Changing a minibinder against PilZ

The target is the pilus assembly protein PilZ from Pseudomonas marincola, in a sequence that may represent one domain of the protein.

Target sequence: MDERRQQNRYNTELQLEVYDLHSEEYLGRVVDLSSEGFMLFCNTEIAVDSIIAGRLKCAQTIEGLSDITFGAECLWSRPGADGQHGWAGFHIIDLAEEHEATLQALLKLH

Its site is built largely from strands, which carry hydrophobic I51 and I93 among acidic D49, E73 and D94. Nearby loops and a helix bearing E97 and E100 complete the surface.

The binder is an 89-residue helical minibinder. Starting sequence: NLEELVEEFEKELPKIIEKEKGVSPKVRDKLIEEAVTLLLEGFSPRTIARKVLKEYRRENGGEPTLEFLRALYKAIKKYVKKFMEIQNQ

In silico complex, binder last:
Amino acid sequence: MDERRQQNRYNTELQLEVYDLHSEEYLGRVVDLSSEGFMLFCNTEIAVDSIIAGRLKCAQTIEGLSDITFGAECLWSRPGADGQHGWAGFHIIDLAEEHEATLQALLKLH
Amino acid sequence: NLEELVEEFEKELPKIIEKEKGVSPKVRDKLIEEAVTLLLEGFSPRTIARKVLKEYRRENGGEPTLEFLRALYKAIKKYVKKFMEIQNQ
């Protein structure tokens, strides 16, 4: 069980989460991220073609790194085996200029 | 045809933009011109939306509402699809 090569767990990927910008409802955790979009593992069904306003938050506190607000369109959605969770892919259609730098910083840490 | 497409887009966009509070006619016209230019240059809906909303923030100084984002993006998607249909003939 050398999976515990704990030597590198402290340098692992960020835990990124998405919340609805206005209701503050948790939508899911990010399982893939790029400058153009992201994939969520989510606890609610998200309709294809729907447009959300969201907040991308890092669960870890990182100096100089703030939350990102964005608009995104759901491109695809797939229910999981348990019927309670699922997967959804989004592309970012709105991102304020100051948050573009933050997104690039997050991508360097991933 | 392409001319009719542009005329329809230019008629729909003001209706969407004018619903957003505080948008001056000068800013509205800049946003329309940019959206039409990018449509005719063949950019994707995502790219057009991002560029138009960037200009919106620069000129208007505020954040777009979710209602504006939804209406604008849905219109852009519709007209990019129509543009692509024309270009495929």

All structures and binding effects described here come from computation, not from laboratory measurement. Each mutant is made from and compared with the template, the best design so far. Changes are always in the binder, which faces the target with its third and fourth helices and the loop between them.

The first mutant changes R to Y at position 50 and R to Q at position 57, both in helix 3. R50 lies against target I93 and forms a salt bridge with E100, while R57 pairs with target D94 and touches A96. Predicted binding is much weaker, and no reliable complex emerges. Removing positive charge opposite an acidic surface may be responsible, but the two changes cannot be separated.

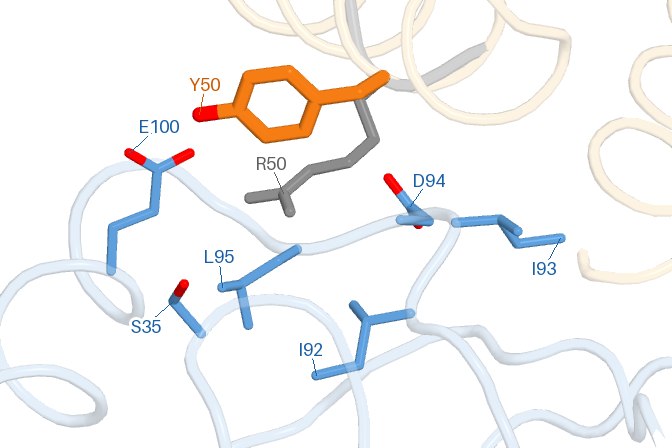
R to Y at position 50, laid onto the earlier design's pose (old side chain gray, new orange), with target residues including I93 and E100 in blue. The close-ups each come from a single predicted structure, whose polar contacts are dashed; the text counts only contacts that most of the models share.

Next comes R to H at position 57 alone, replacing the arginine that pairs with target D94. This is predicted to improve binding, and the mutant becomes the template. H57 hydrogen-bonds to D94 and rests against both D94 and A96, while binder R50 gains hydrogen bonds to the backbone of target I92 and I93. The compact polar ring may let helix 3 sit more snugly.

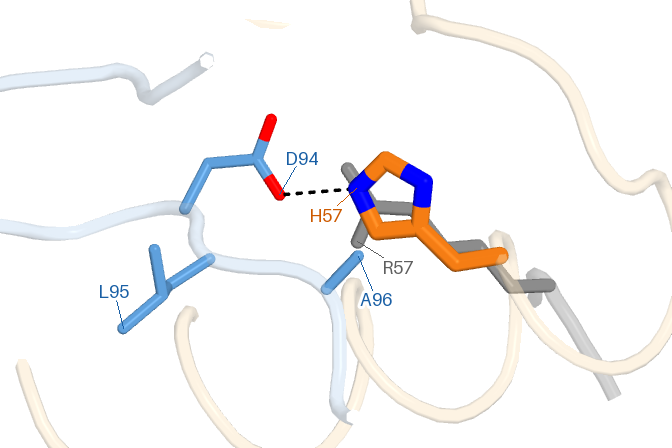
R to H at position 57, with target D94, L95 and A96.

In the loop, binder E63 hydrogen-bonds to target T69 but lies near the like charge of D94. With E to I at position 63, predicted binding is weaker. The isoleucine touches target L21 and T69, and binder R50 loses its backbone hydrogen bond to I93 and its contact with L95. Removing the charge repulsion is apparently not enough, though the contacts identify no clear cause.

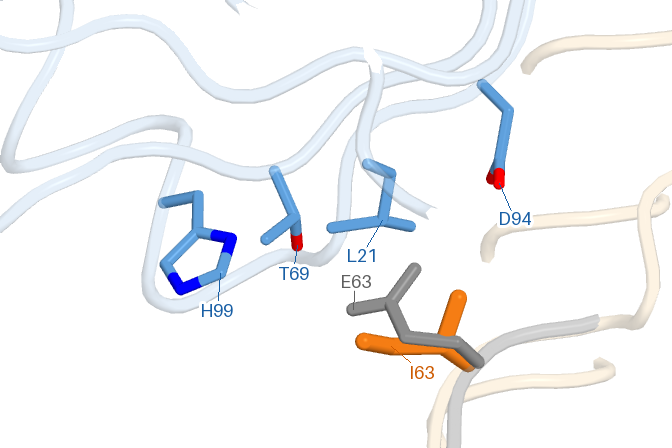
E to I at position 63, with target L21, T69 and D94.

Binder R50 now lies along target I92, I93 and L95, bonds to the backbone there and pairs with E100. Changing R to Q at position 50 is predicted to impair binding. Glutamine keeps the I92 hydrogen bond and touches I93 but loses the rest, although binder K54 picks up E100. Arginine's combination of length and charge probably matters here.

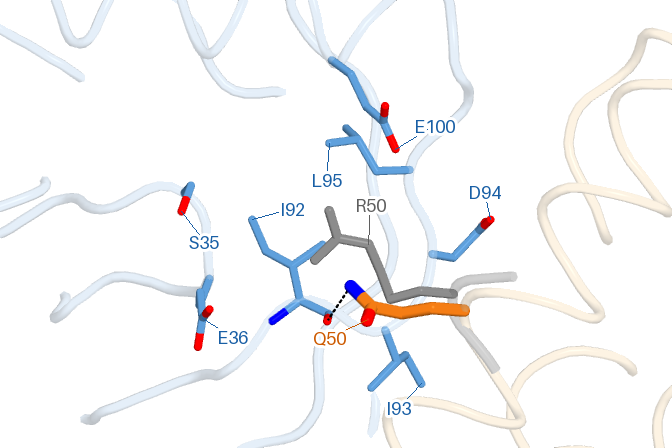
R to Q at position 50, with target I92, I93, L95 and E100.

The next change is L to Y at position 69, in helix 4, where leucine sits against target I51 and I93. Predicted binding is far weaker, with no dependable placement of the binder. A large ring with a polar tip may not fit this hydrophobic patch.

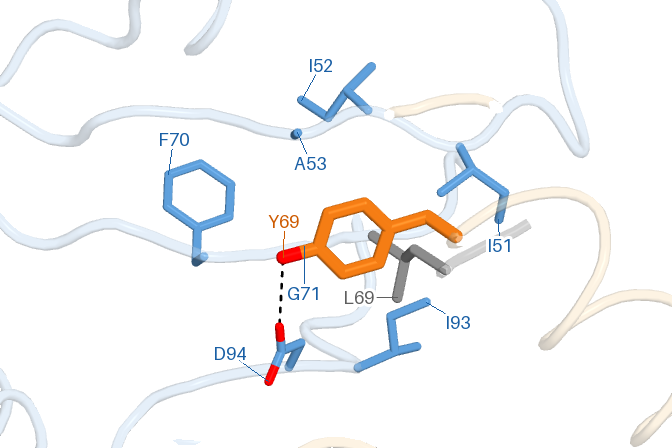
L to Y at position 69, with target residues including I51 and I93.

Binder A49, in helix 3, only grazes target I93. A to I at position 49 is predicted to impair binding severely. The new side chain does press against I93, but binder L69 loses that contact and R50 loses its backbone bond there. The branched isoleucine probably crowds out its neighbors.

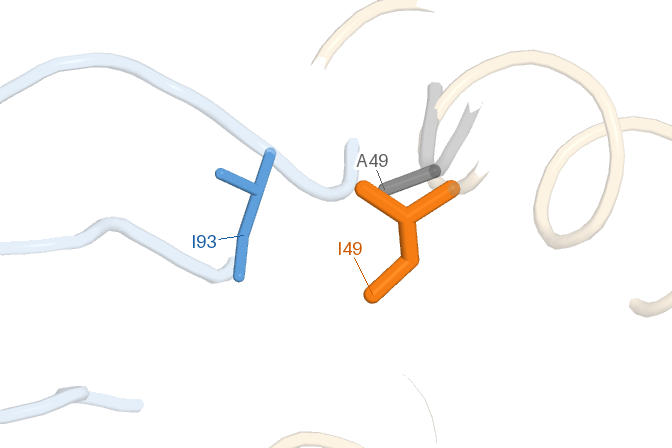
A to I at position 49, with target I93.

K to A at position 77 replaces a helix 4 lysine that forms a salt bridge with target E73. Predicted binding becomes much weaker. Alanine makes no lasting contact, and binder R46 loses its hold on target E36 and I92. The charge pair likely anchors this end of the helix and helps orient the whole binder.

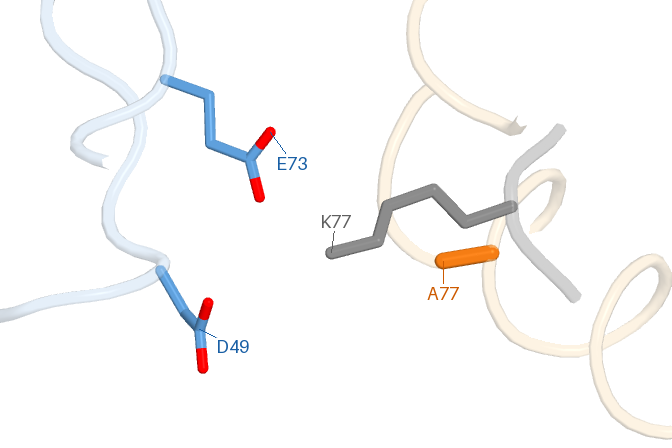
K to A at position 77, with target D49 and E73.

Another mutant combines L to I at position 69 with Y to F at position 73. Both original residues cover target I51 and I93, and the tyrosine also hydrogen-bonds to target E73. The pair is predicted to impair binding greatly, leaving no trustworthy model of the complex. The altered branching, the missing hydroxyl or both could be the cause.

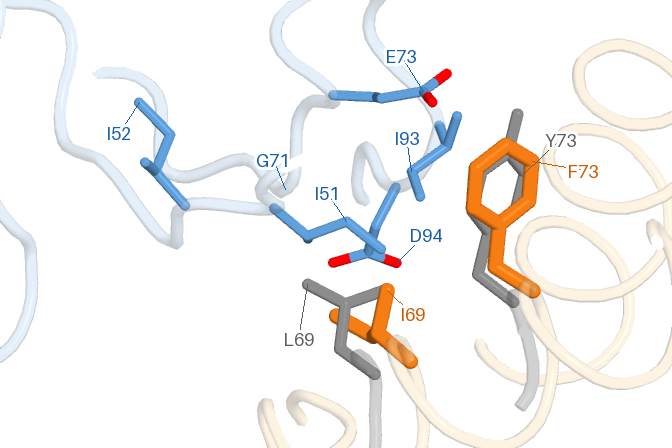
L to I at position 69 and Y to F at position 73, with target residues including I51, E73 and I93.

Back at the alanine that skims target I93, the change is A to S at position 49. Predicted binding is stronger, and this mutant takes over as the template. Serine rests against I93 and hydrogen-bonds to its backbone. Unlike isoleucine, it seems small enough for the gap while offering the target's strand a polar partner.

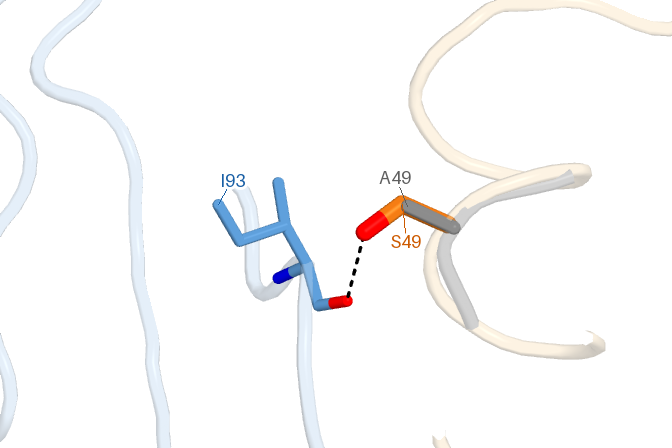
A to S at position 49, with target I93.

Binder R70, in helix 4, touches target I51 and hydrogen-bonds to its backbone. R to K at position 70 leaves predicted binding about the same, so the template stays. Lysine keeps the contact without the hydrogen bond, suggesting that the bond adds little.

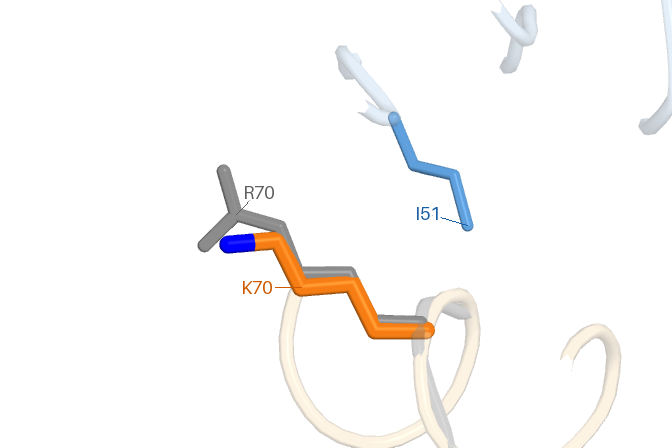
R to K at position 70, with target I51.

L to G at position 53 removes a helix 3 side chain that lies against target D94. Predicted binding is far weaker, and the binder finds no convincing position on the target. Glycine probably leaves a gap, and its flexibility may also loosen the helix.

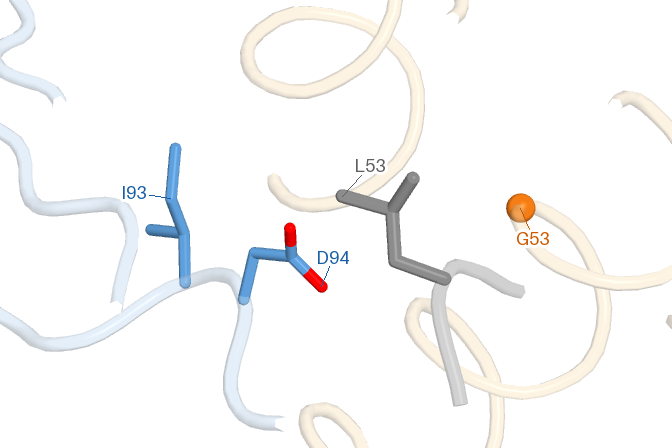
L to G at position 53, with target I93 and D94.

Next is Y to I at position 73, where the tyrosine spans target I51, I93 and E73 and hydrogen-bonds to the last. The change is predicted to impair binding sharply. Isoleucine still touches I51 and I93 but no longer reaches E73, and binder S49 comes away from I93. Hydrophobic contact alone appears insufficient at this position.

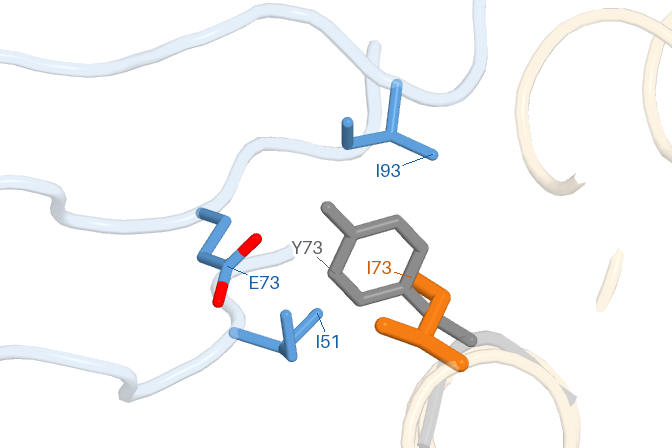
Y to I at position 73, with target I51, E73 and I93.

The following mutant has R to S at position 46, in helix 3, and P to K at position 64, in the loop. R46 lies against target E36 and H91, and P64 just brushes D94. Predicted binding is essentially unchanged, and neither change is kept. K64 forms a salt bridge with D94, but S46 makes only faint contact, and binder R50 and H57 give up some of theirs. Gains and losses may cancel.

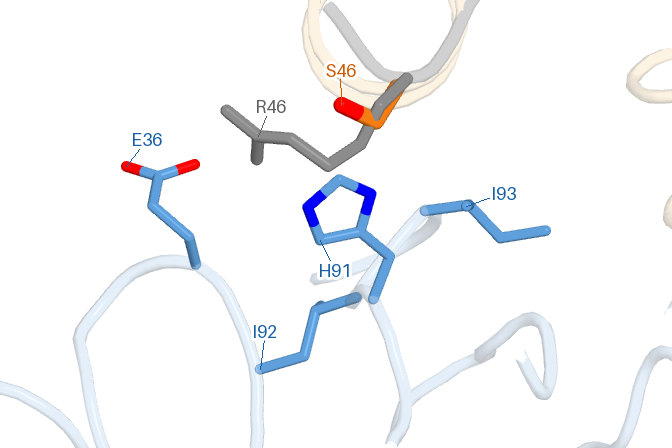
R to S at position 46, with target E36, H91, I92 and I93.

The leucine against target D94 is changed again, with L to Y at position 53. Predicted binding is weaker. Tyrosine still touches D94, and binder L69 even gains contacts with target A53, G71 and D94, so the contacts do not explain the result.

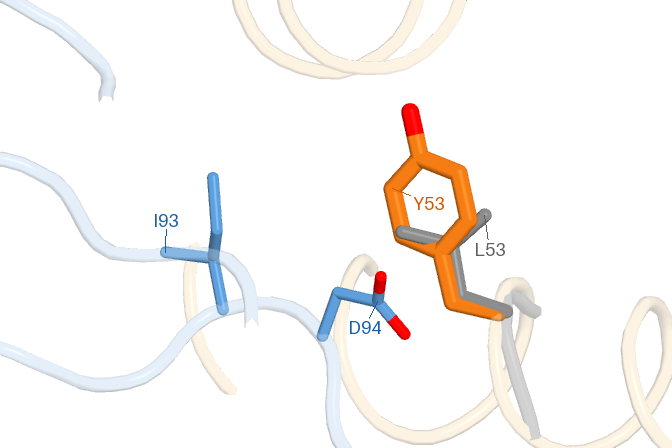
L to Y at position 53, with target I93 and D94.

E to P at position 63 replaces the loop glutamate that bonds to target T69 near D94. Predicted binding holds about level, and the template is retained. Proline has no persistent target contact, while binder P64 settles against D94 and K54 pairs with E100. The T69 bond therefore looks dispensable, and its loss is unlikely to explain the earlier isoleucine result by itself.

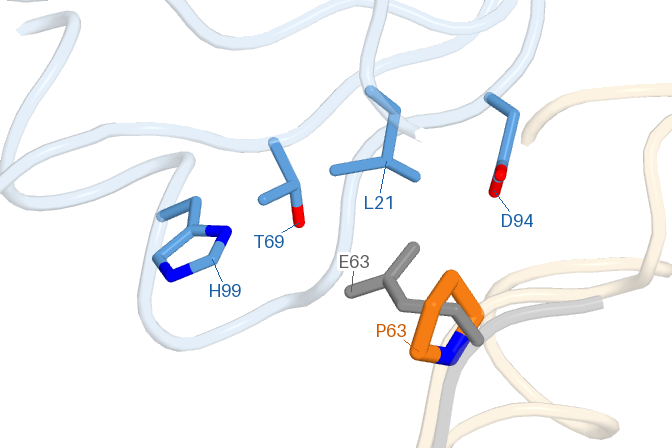
E to P at position 63, with target L21, T69 and D94.

A further mutant joins L to G at position 53 with K to R at position 74, in helix 4. The leucine touches target D94, whereas the lysine has no stable contact in this template. Predicted binding is much weaker. Neither new residue engages the target, the binder shifts, and its R46 and R50 lose contacts. Glycine alone had a similarly large effect, so it is the likely cause.

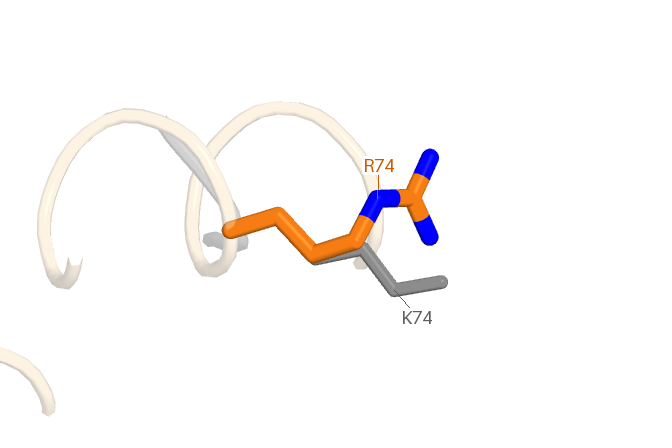
K to R at position 74, with the old binder laid onto the new pose and no target residue near enough to draw.

E to R at position 10, in helix 1, is then paired with R to S at position 46. E10 makes no sustained contact with the target, while R46 touches its E36 and H91. Together they are predicted to improve binding, and both enter the template. R10 also makes no steady contact, S46 only skims target H91, I92 and I93, and binder R50 loses its I92 hydrogen bond and L95 contact. These contacts do not account for the gain, and neither change can be credited alone.

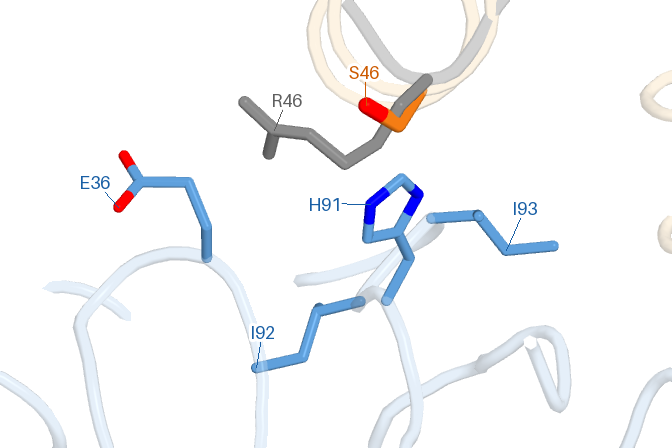
R to S at position 46, with target E36, H91, I92 and I93.

H to S at position 57 replaces the ring that hydrogen-bonds to target D94 and rests on D94 and A96. This is predicted to impair binding. Serine keeps no regular contact with the target, probably because it is too short to cross the gap.

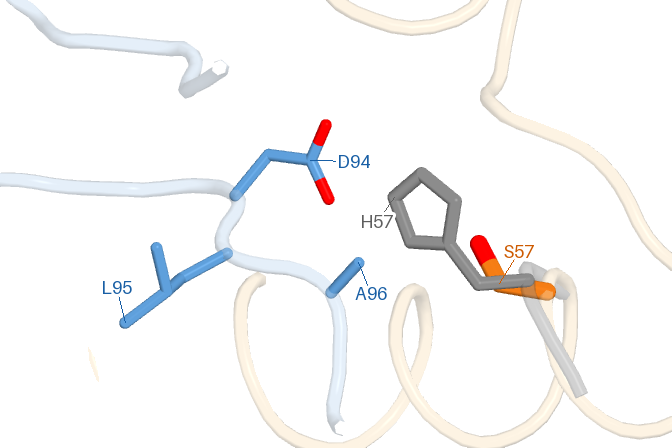
H to S at position 57, with target D94, L95 and A96.

The best design overall carries E to R at position 10, R to S at position 46, A to S at position 49 and R to H at position 57. Its predicted binding is much stronger than that of the starting design, and its interface is modelled with confidence.

Final sequence: NLEELVEEFRKELPKIIEKEKGVSPKVRDKLIEEAVTLLLEGFSPSTISRKVLKEYHRENGGEPTLEFLRALYKAIKKYVKKFMEIQNQ

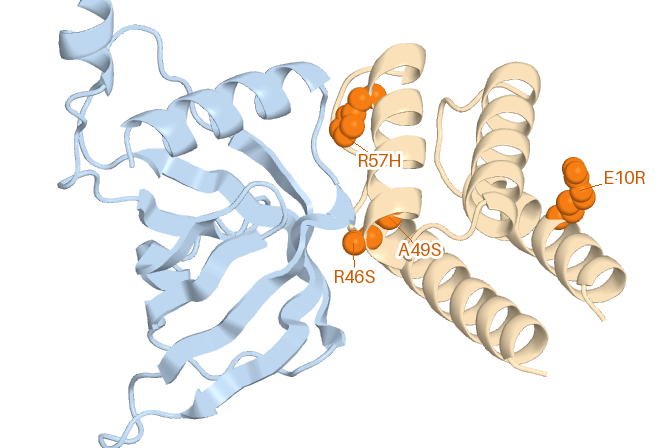
The final complex, with the target pale blue, the binder pale orange and side chains that differ from the start as orange spheres.

The predictions favor a binder that covers target I51 and I93 closely while supplying polar or positive partners to the surrounding acids. On helix 4, that means leucine at position 69, tyrosine at 73 to reach from the hydrophobic patch to target E73, and lysine at 77, which pairs with target D49 and E73 in the final model. On helix 3, it means a small hydrogen-bonding serine at 49 for the I93 backbone, a long, charged arginine at 50 for I93 and E100, and leucine at 53 and histidine at 57 against D94. Position 70 accepts arginine or lysine, and loop position 63 accepts glutamate or proline. The predictions disfavor added bulk at 49, 53 and 69, isoleucine at 63 or 73, glycine at 53, a short side chain at 57, and loss of the positive charge at 50 or 77.